The target is a MIF4G domain-containing protein from the sponge Amphimedon queenslandica, possibly just one domain of it.

Target sequence: STTTSSSSNVVHEPTALSTGGAIAPSSSGSDETIPVPTKKRREGGFDIKTAKQKIKQVMNENHSDFADILESSLKEIANKLFEAKIITRQVQKSPTYDAIASSFLAIMNLLDSKSDLEKHCVKYLEALSSVGGPIEFAANFLREKLTTALEGALQFELSVK

The starting binder, a helical miniprotein of 84 residues: LEFLKNLSKEKRKEIRKFLRFFKKKMKEYAKKHGLSFEETVSVYAEILKSVLESFLDEEELKEYKREVEGFSDEEQEKLFFSLA

Predicted structure:
Amino acid sequence: STTTSSSSNVVHEPTALSTGGAIAPSSSGSDETIPVPTKKRREGGFDIKTAKQKIKQVMNENHSDFADILESSLKEIANKLFEAKIITRQVQKSPTYDAIASSFLAIMNLLDSKSDLEKHCVKYLEALSSVGGPIEFAANFLREKLTTALEGALQFELSVK
Amino acid sequence: LEFLKNLSKEKRKEIRKFLRFFKKKMKEYAKKHGLSFEETVSVYAEILKSVLESFLDEEELKEYKREVEGFSDEEQEKLFFSLA
Repeated sequence: STTTSSSSNVVHEPTALSTGGAIAPSSSGSDETIPVPTKKRREGGFDIKTAKQKIKQVMNENHSDFADILESSLKEIANKLFEAKIITRQVQKSPTYDAIASSFLAIMNLLDSKSDLEKHCVKYLEALSSVGGPIEFAANFLREKLTTALEGALQFELSVK
Repeated sequence: LEFLKNLSKEKRKEIRKFLRFFKKKMKEYAKKHGLSFEETVSVYAEILKSVLESFLDEEELKEYKREVEGFSDEEQEKLFFSLA
């Protein structure tokens, strides 16, 4: 993706590292004079807390669409995710998309480095892509949404697209 | 086309589900990047075709290919979107 892309029709993206047009609604009445909405970058240029928040937001925004498209293939998806160590045997035996998404996010929340977070996302995307068909397309779409939301801060190296 | 009428109701439902997902996501992408829907679909055309064919068994795929013999890629894409 491009951090300076021609997404110029999305006017609010250039103003913050958070979601573009989202001016923190909780601060709209009390903290408008304080530059709190611009999150400070950590030394080294990667803010893992913000990255996790953006990943969670993308997953949540697309939850119902993914639940629908993955529904008929949940068994194969769960097998691949178990092999990737993203879900437990219990989830593998009785898979739901809710449990799969929750498992992905739960592991993500335990990770404390850029490299581990990136690998976790790649493992998830690769597991979905290995199913093929409509699931591979959904994985490609998710990869693109994540890359865009993270403004290229993570690299998802797989042969999907 | 007779091919479409001969698909099982279950297969047609799954194909429509995928096409609605695909169409929705391509419209979001096109709007975000200032592209036309057609330009966006063209980028994903090979994937779209591959996924749609993955719903078909060997016999259904042969019938599909017979019915679309001579169709341009654009015509085949329009045919599939008529299912959604």

The site is mostly helical, spanning target residues D65 to S72 and G133 to T148, with S72 and G133 in loops. All structures here are computed, and every outcome comes from a model's assessment of the interface rather than from measurement. Each round makes replacements in the best binder so far, the parent sequence.

## Round 1

What does F18->M + F21->Y + V51->M do? The modelled interaction gets weaker. In the parent sequence, binder F18 lies against target I69, P134 and F137, binder F21 against target D65, I69, F137 and A138, and binder V51 against target G133 and P134. The variant cannot be placed reliably. Reshaping this largely nonpolar contact may spoil the fit, but no single replacement can be blamed.

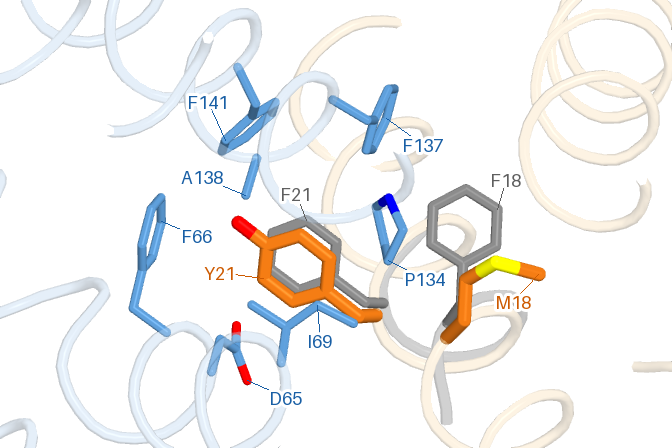
F18->M and F21->Y on the earlier pose, old side chains gray and new orange, with target residues including I69, P134 and F137 in blue. Only one of the repeated predictions is pictured each time, with dashes for its possible hydrogen bonds; the discussion ignores those that don't recur across predictions.

## Round 2

How does F22->L + K24->Y fare? It weakens the modelled interaction. On binder helix 2, F22 touches target F137 and K24 forms a salt bridge with target D65. Leucine has no ring and tyrosine no charge, so either loss could explain why the variant finds no dependable pose.

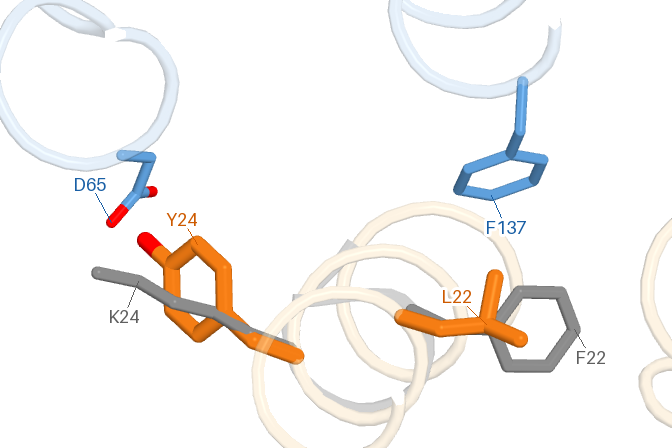
F22->L and K24->Y on the earlier pose, with target D65 and F137.

## Round 3

What about F21->M alone? The modelled interaction is weaker, and the binder's placement becomes uncertain. Methionine is hydrophobic but slim and flexible, and probably fills the space by target I69, F137 and A138 less well than a flat ring.

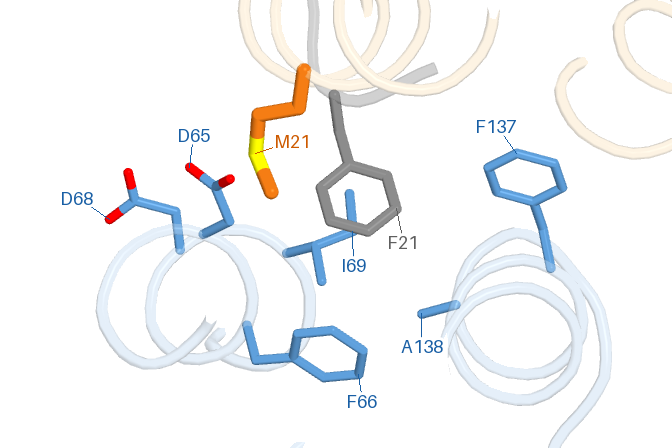
F21->M on the earlier pose, near target I69, F137 and A138.

## Round 4

What follows from F21->W + K32->N + H33->N? The result is a weaker modelled interaction, with no trustworthy pose. Binder K32 only grazes target T148 in the parent sequence, and binder H33 has no consistent partner. That makes the bulky tryptophan the likeliest cause, though it is not tested separately.

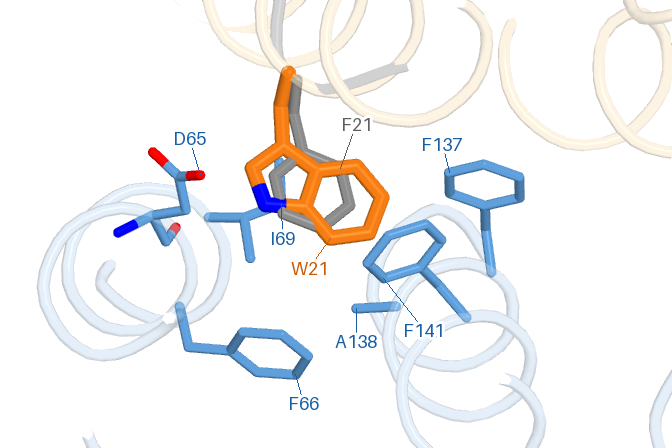
F21->W on the earlier pose, near target F66, I69 and F141.

## Round 5

What happens with F21->Y by itself? The modelled interaction gets weaker, and the pose is unresolved. Tyrosine adds just a hydroxyl, which may be crowded or lack a hydrogen-bond partner. Together with the methionine and tryptophan variants, this suggests a pocket suited to phenylalanine's size and nonpolar ring.

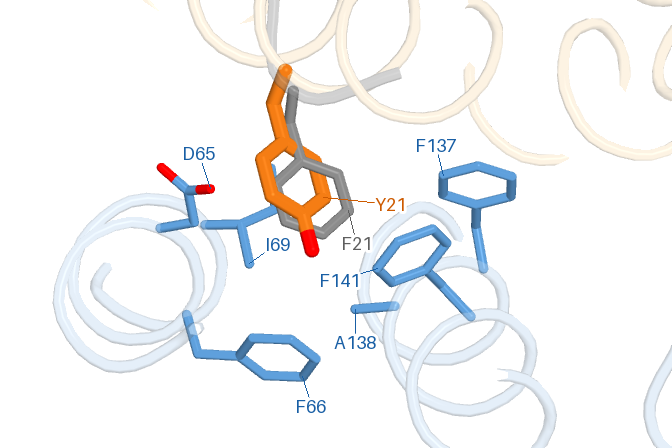
F21->Y on the earlier pose, near target F66, I69 and A138.

## Round 6

Where does F3->W + K25->A lead? The modelled interaction gets much stronger, and this becomes the parent sequence. Binder position 3 makes no lasting target contact either way. Binder K25 hydrogen-bonds to target N62, pairs with target D65 and touches target F141, whereas alanine sits against the target's F137 and F141 rings.

Binder F21 now reaches target F141, binder Y44 meets target F137, and binder K32 hydrogen-bonds to target T148, although binder K24 stops packing on target D65. A small side chain plausibly lets helix 2 settle closer, but the tryptophan may also contribute.

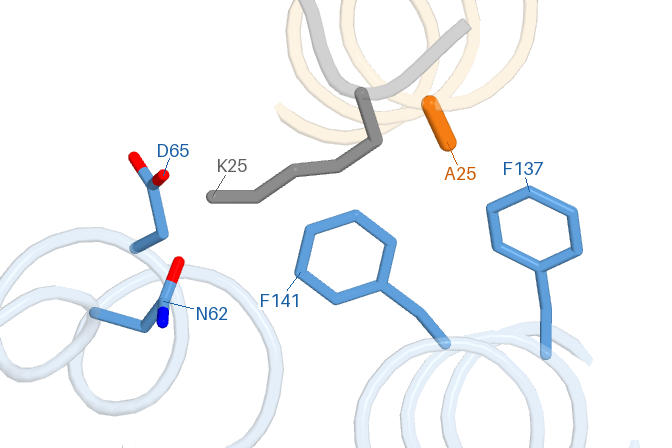
K25->A with target N62, D65, F137 and F141.

## Round 7

What is the effect of K17->F + E28->A? The modelled interaction weakens sharply, leaving no credible pose. On helix 2, binder K17 rests against acidic target D68, while binder E28 touches target F141 and forms a salt bridge with target K145. Both replacements remove a charge that complements the target, and either may matter.

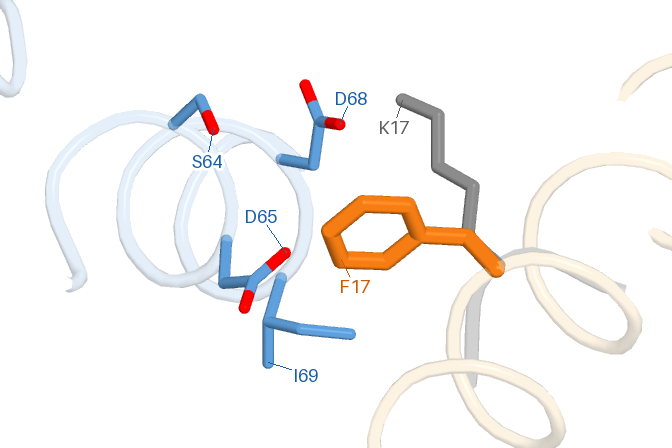
K17->F on the earlier pose, near target D65, D68 and I69.

## Round 8

How does Y44->L + V51->G + S54->A turn out? The modelled interaction is far weaker, and the binder is not placed reliably. All three lie on binder helix 3, where Y44 meets target F137, V51 covers target G133 and P134, and S54 brushes that same pair. Smaller side chains probably leave gaps, and glycine may loosen the helix.

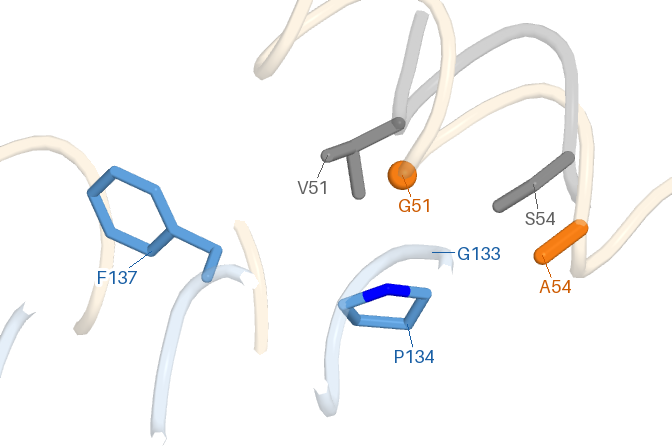
V51->G and S54->A with target G133, P134 and F137.

## Round 9

What comes of F22->M + K32->P? A much weaker modelled interaction results, without a dependable pose. Methionine removes the binder ring beside target F137. Proline cannot make lysine's hydrogen bond to target T148 and tends to disrupt helices. Their shares cannot be separated.

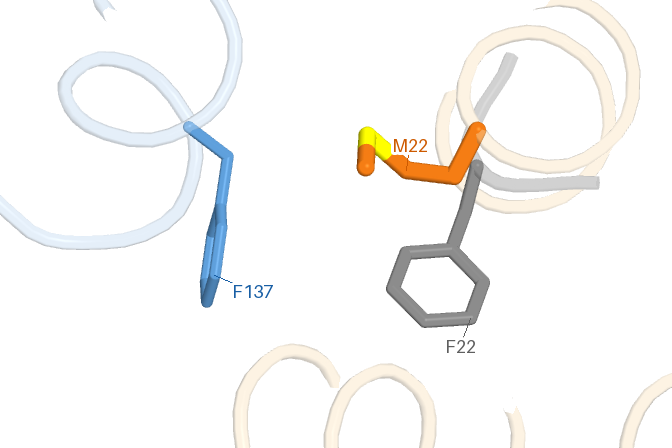
F22->M beside target F137.

## Round 10

What does E14->D change? The modelled interaction gets stronger, and the replacement is carried forward. Both residues touch target S72, with aspartate holding the same charge on a shorter side chain. Binder Y29 gains contact with target F141 and E144, while binder Y44 leaves target F137. A subtle repositioning may be responsible, but the contacts offer no clear explanation.

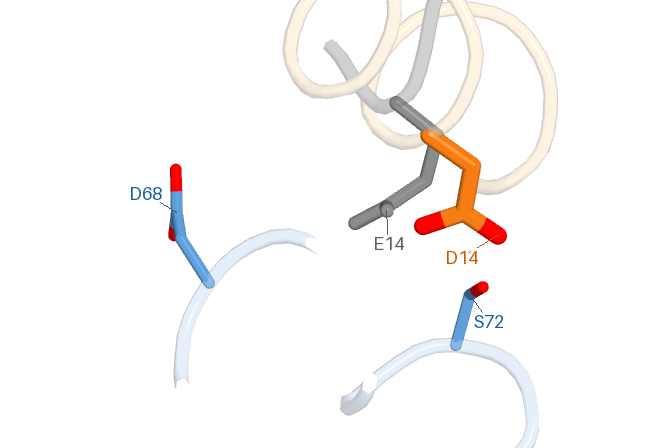
E14->D with target D68 and S72.

## Round 11

How does Y29->K + V51->A + E77->I compare? It makes the modelled interaction much weaker. Binder position 29 trades packing on target F141 and E144 for a salt bridge to target E144. Binder A51 still touches target G133 and P134, with less bulk, and binder position 77 has no steady contact. The new charge pair apparently cannot offset the other changes.

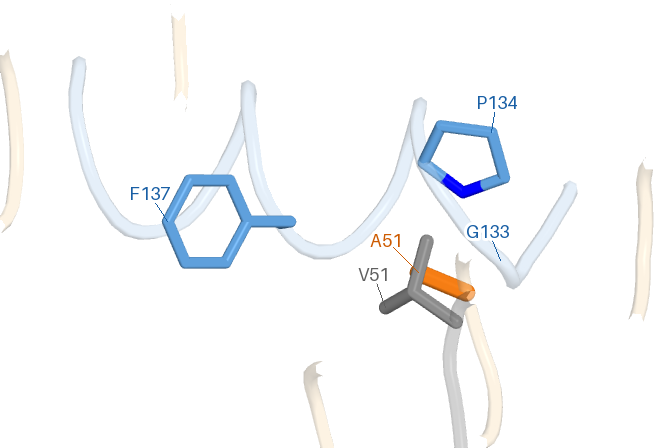
V51->A with target G133, P134 and F137.

## Round 12

What happens with F22->W + Y29->W? The modelled interaction weakens. Binder W22 keeps the contact with target F137, but binder W29 loses target F141 and only skims target E144. The larger rings gain no new partners, and one or both may fit awkwardly.

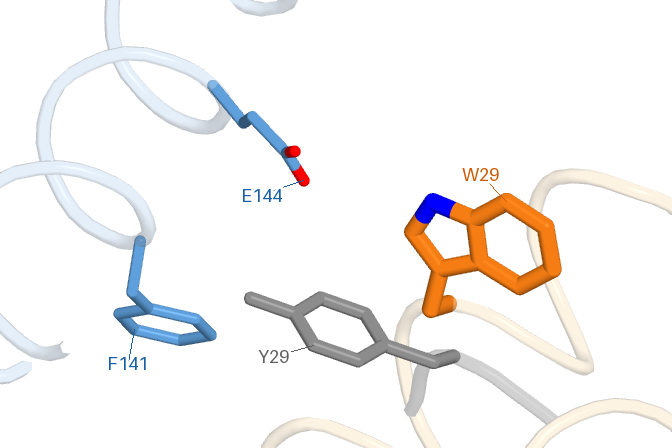
Y29->W with target F141 and E144.

## Round 13

Where does A25->E + K32->R + S54->D leave the binder? Its modelled interaction is far weaker, and its pose uncertain. Glutamate puts a long, charged side chain where alanine meets target F137 and F141, near acidic target D65, which is a plausible cause. However, arginine may also disturb the hydrogen bond to target T148, and aspartate brings charge near target G133 and P134.

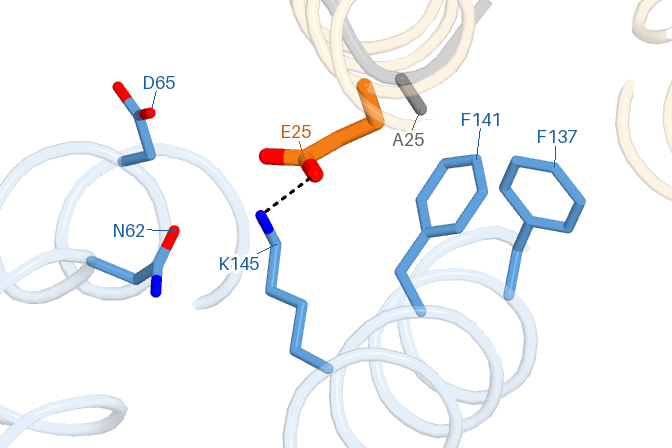
A25->E with target D65, F137 and F141.

## Round 14

What does Y44->R do alone? The modelled interaction gets much weaker. Neither residue holds a steady target contact here, yet the binder shifts. Its F18 and F21 lose target F137, and its K17 loses a salt bridge with target E71. New contacts, from binder F18 to target I135 and binder F22 to target P134 and A138, do not compensate. Tyrosine may support the binding arrangement indirectly.

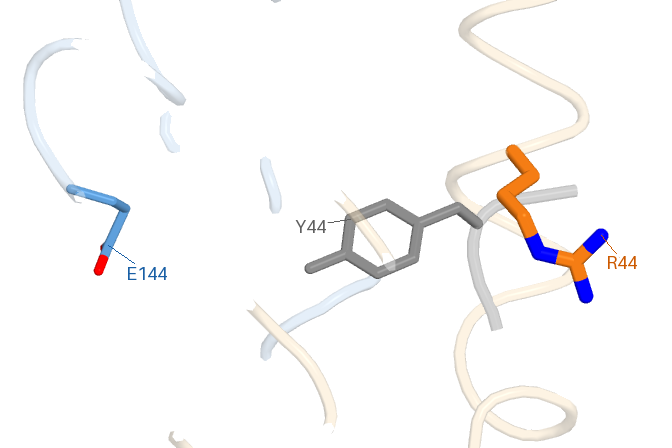
Y44->R with target E144.

## Round 15

What is the outcome of F55->M + E63->N + E77->V? The modelled interaction strengthens, and all three enter the parent sequence. Methionine at binder position 55 keeps the contact with target P134, while binder positions 63 and 77 have no steady partners. Binder Y44 regains target F137 as binder Y29 loses target F141 and E144. A flexible side chain may suit the proline, or shedding two negative charges may help; neither is tested alone.

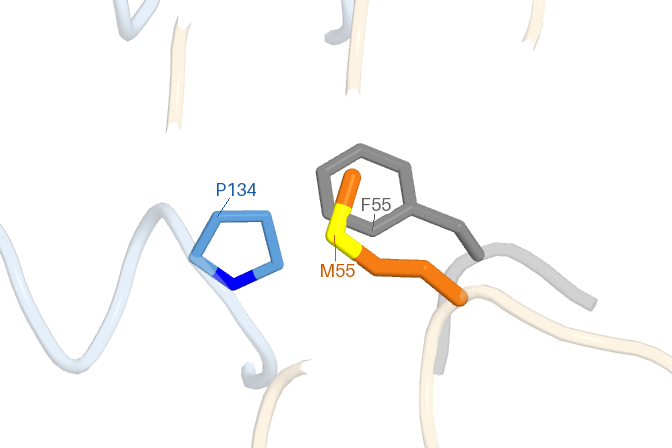
F55->M beside target P134.

## Round 16

How does V51->G fare by itself? The modelled interaction is much weaker. Valine covers target G133 and P134, whereas glycine scarcely reaches P134, and binder R20 loses its salt bridge with target D68. Since target G133 has no side chain, the binder probably has to supply the bulk here.

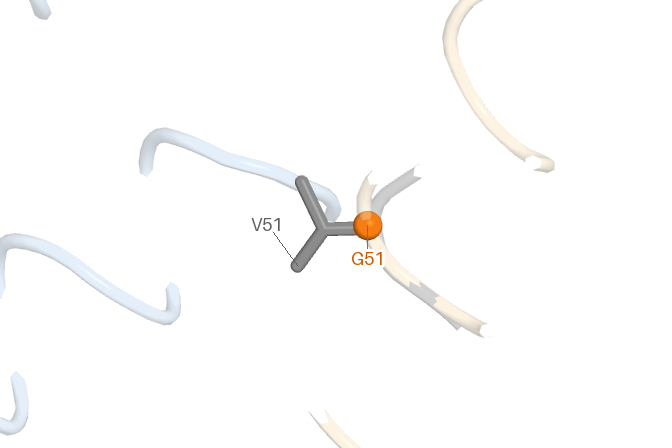
V51->G with the old binder laid onto the new pose, and no target residue near enough to draw.

## Round 17

What about R12->Q + V51->G + L79->R? The modelled interaction weakens greatly. Binder positions 12 and 79 make no steady target contact before or after, while binder G51 only grazes target P134. Losing valine is enough to account for the result.

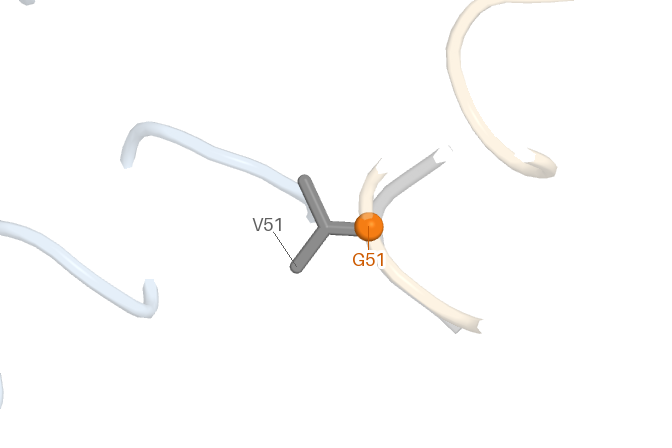
V51->G with the old binder placed on the new pose, and no target residue within drawing range.

## Round 18

What does K27->R + V51->G give? It gives a far weaker modelled interaction. Binder position 27 stays positive and has no consistent target partner. Binder G51 loses target G133 and nearly loses P134, so the missing valine is again the likely cause.

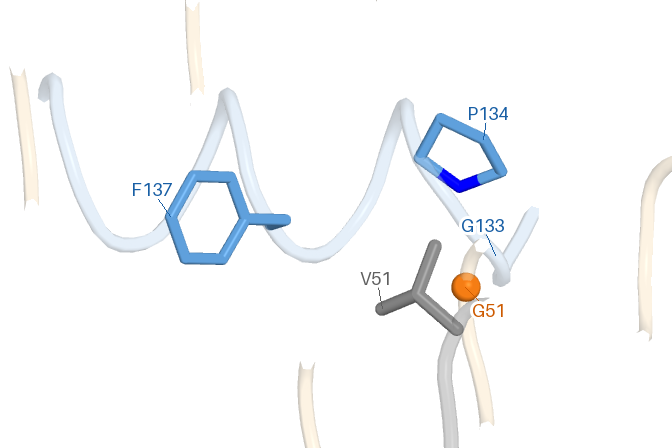
V51->G with target G133, P134 and F137.

## The resulting design

The best design comes from round 15 and carries F3->W + E14->D + K25->A + F55->M + E63->N + E77->V. Its modelled interaction is much stronger than the starting binder's, and its interface is confidently predicted.

Final sequence: LEWLKNLSKEKRKDIRKFLRFFKKAMKEYAKKHGLSFEETVSVYAEILKSVLESMLDEEELKNYKREVEGFSDEEQVKLFFSLA

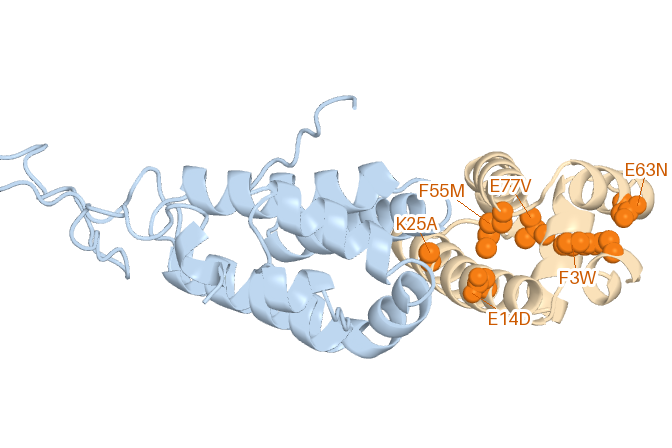
The final complex, target pale blue and binder pale orange, with side chains that differ from the start as orange spheres.

The predictions favor a hydrophobic center built from binder F18, F21, F22, Y44 and I47 around target F137. Phenylalanine suits binder position 21, and a small alanine appears to suit position 25, facing target F137 and F141. Binder V51 and M55 provide nonpolar cover for target P134.

Around this center, the favored design sets binder K17, R20 and K24 against the target's acidic D65, D68 and E71. Binder E28 pairs with target K145, binder K32 hydrogen-bonds to target T148, and the short binder D14 meets target S72.

The predictions most clearly disfavor methionine or tyrosine at binder position 21, arginine at 44 and glycine at 51. Combined replacements also caution, less conclusively, against long charged side chains at 25, replacing F22, and removing the complementary charges at the rim.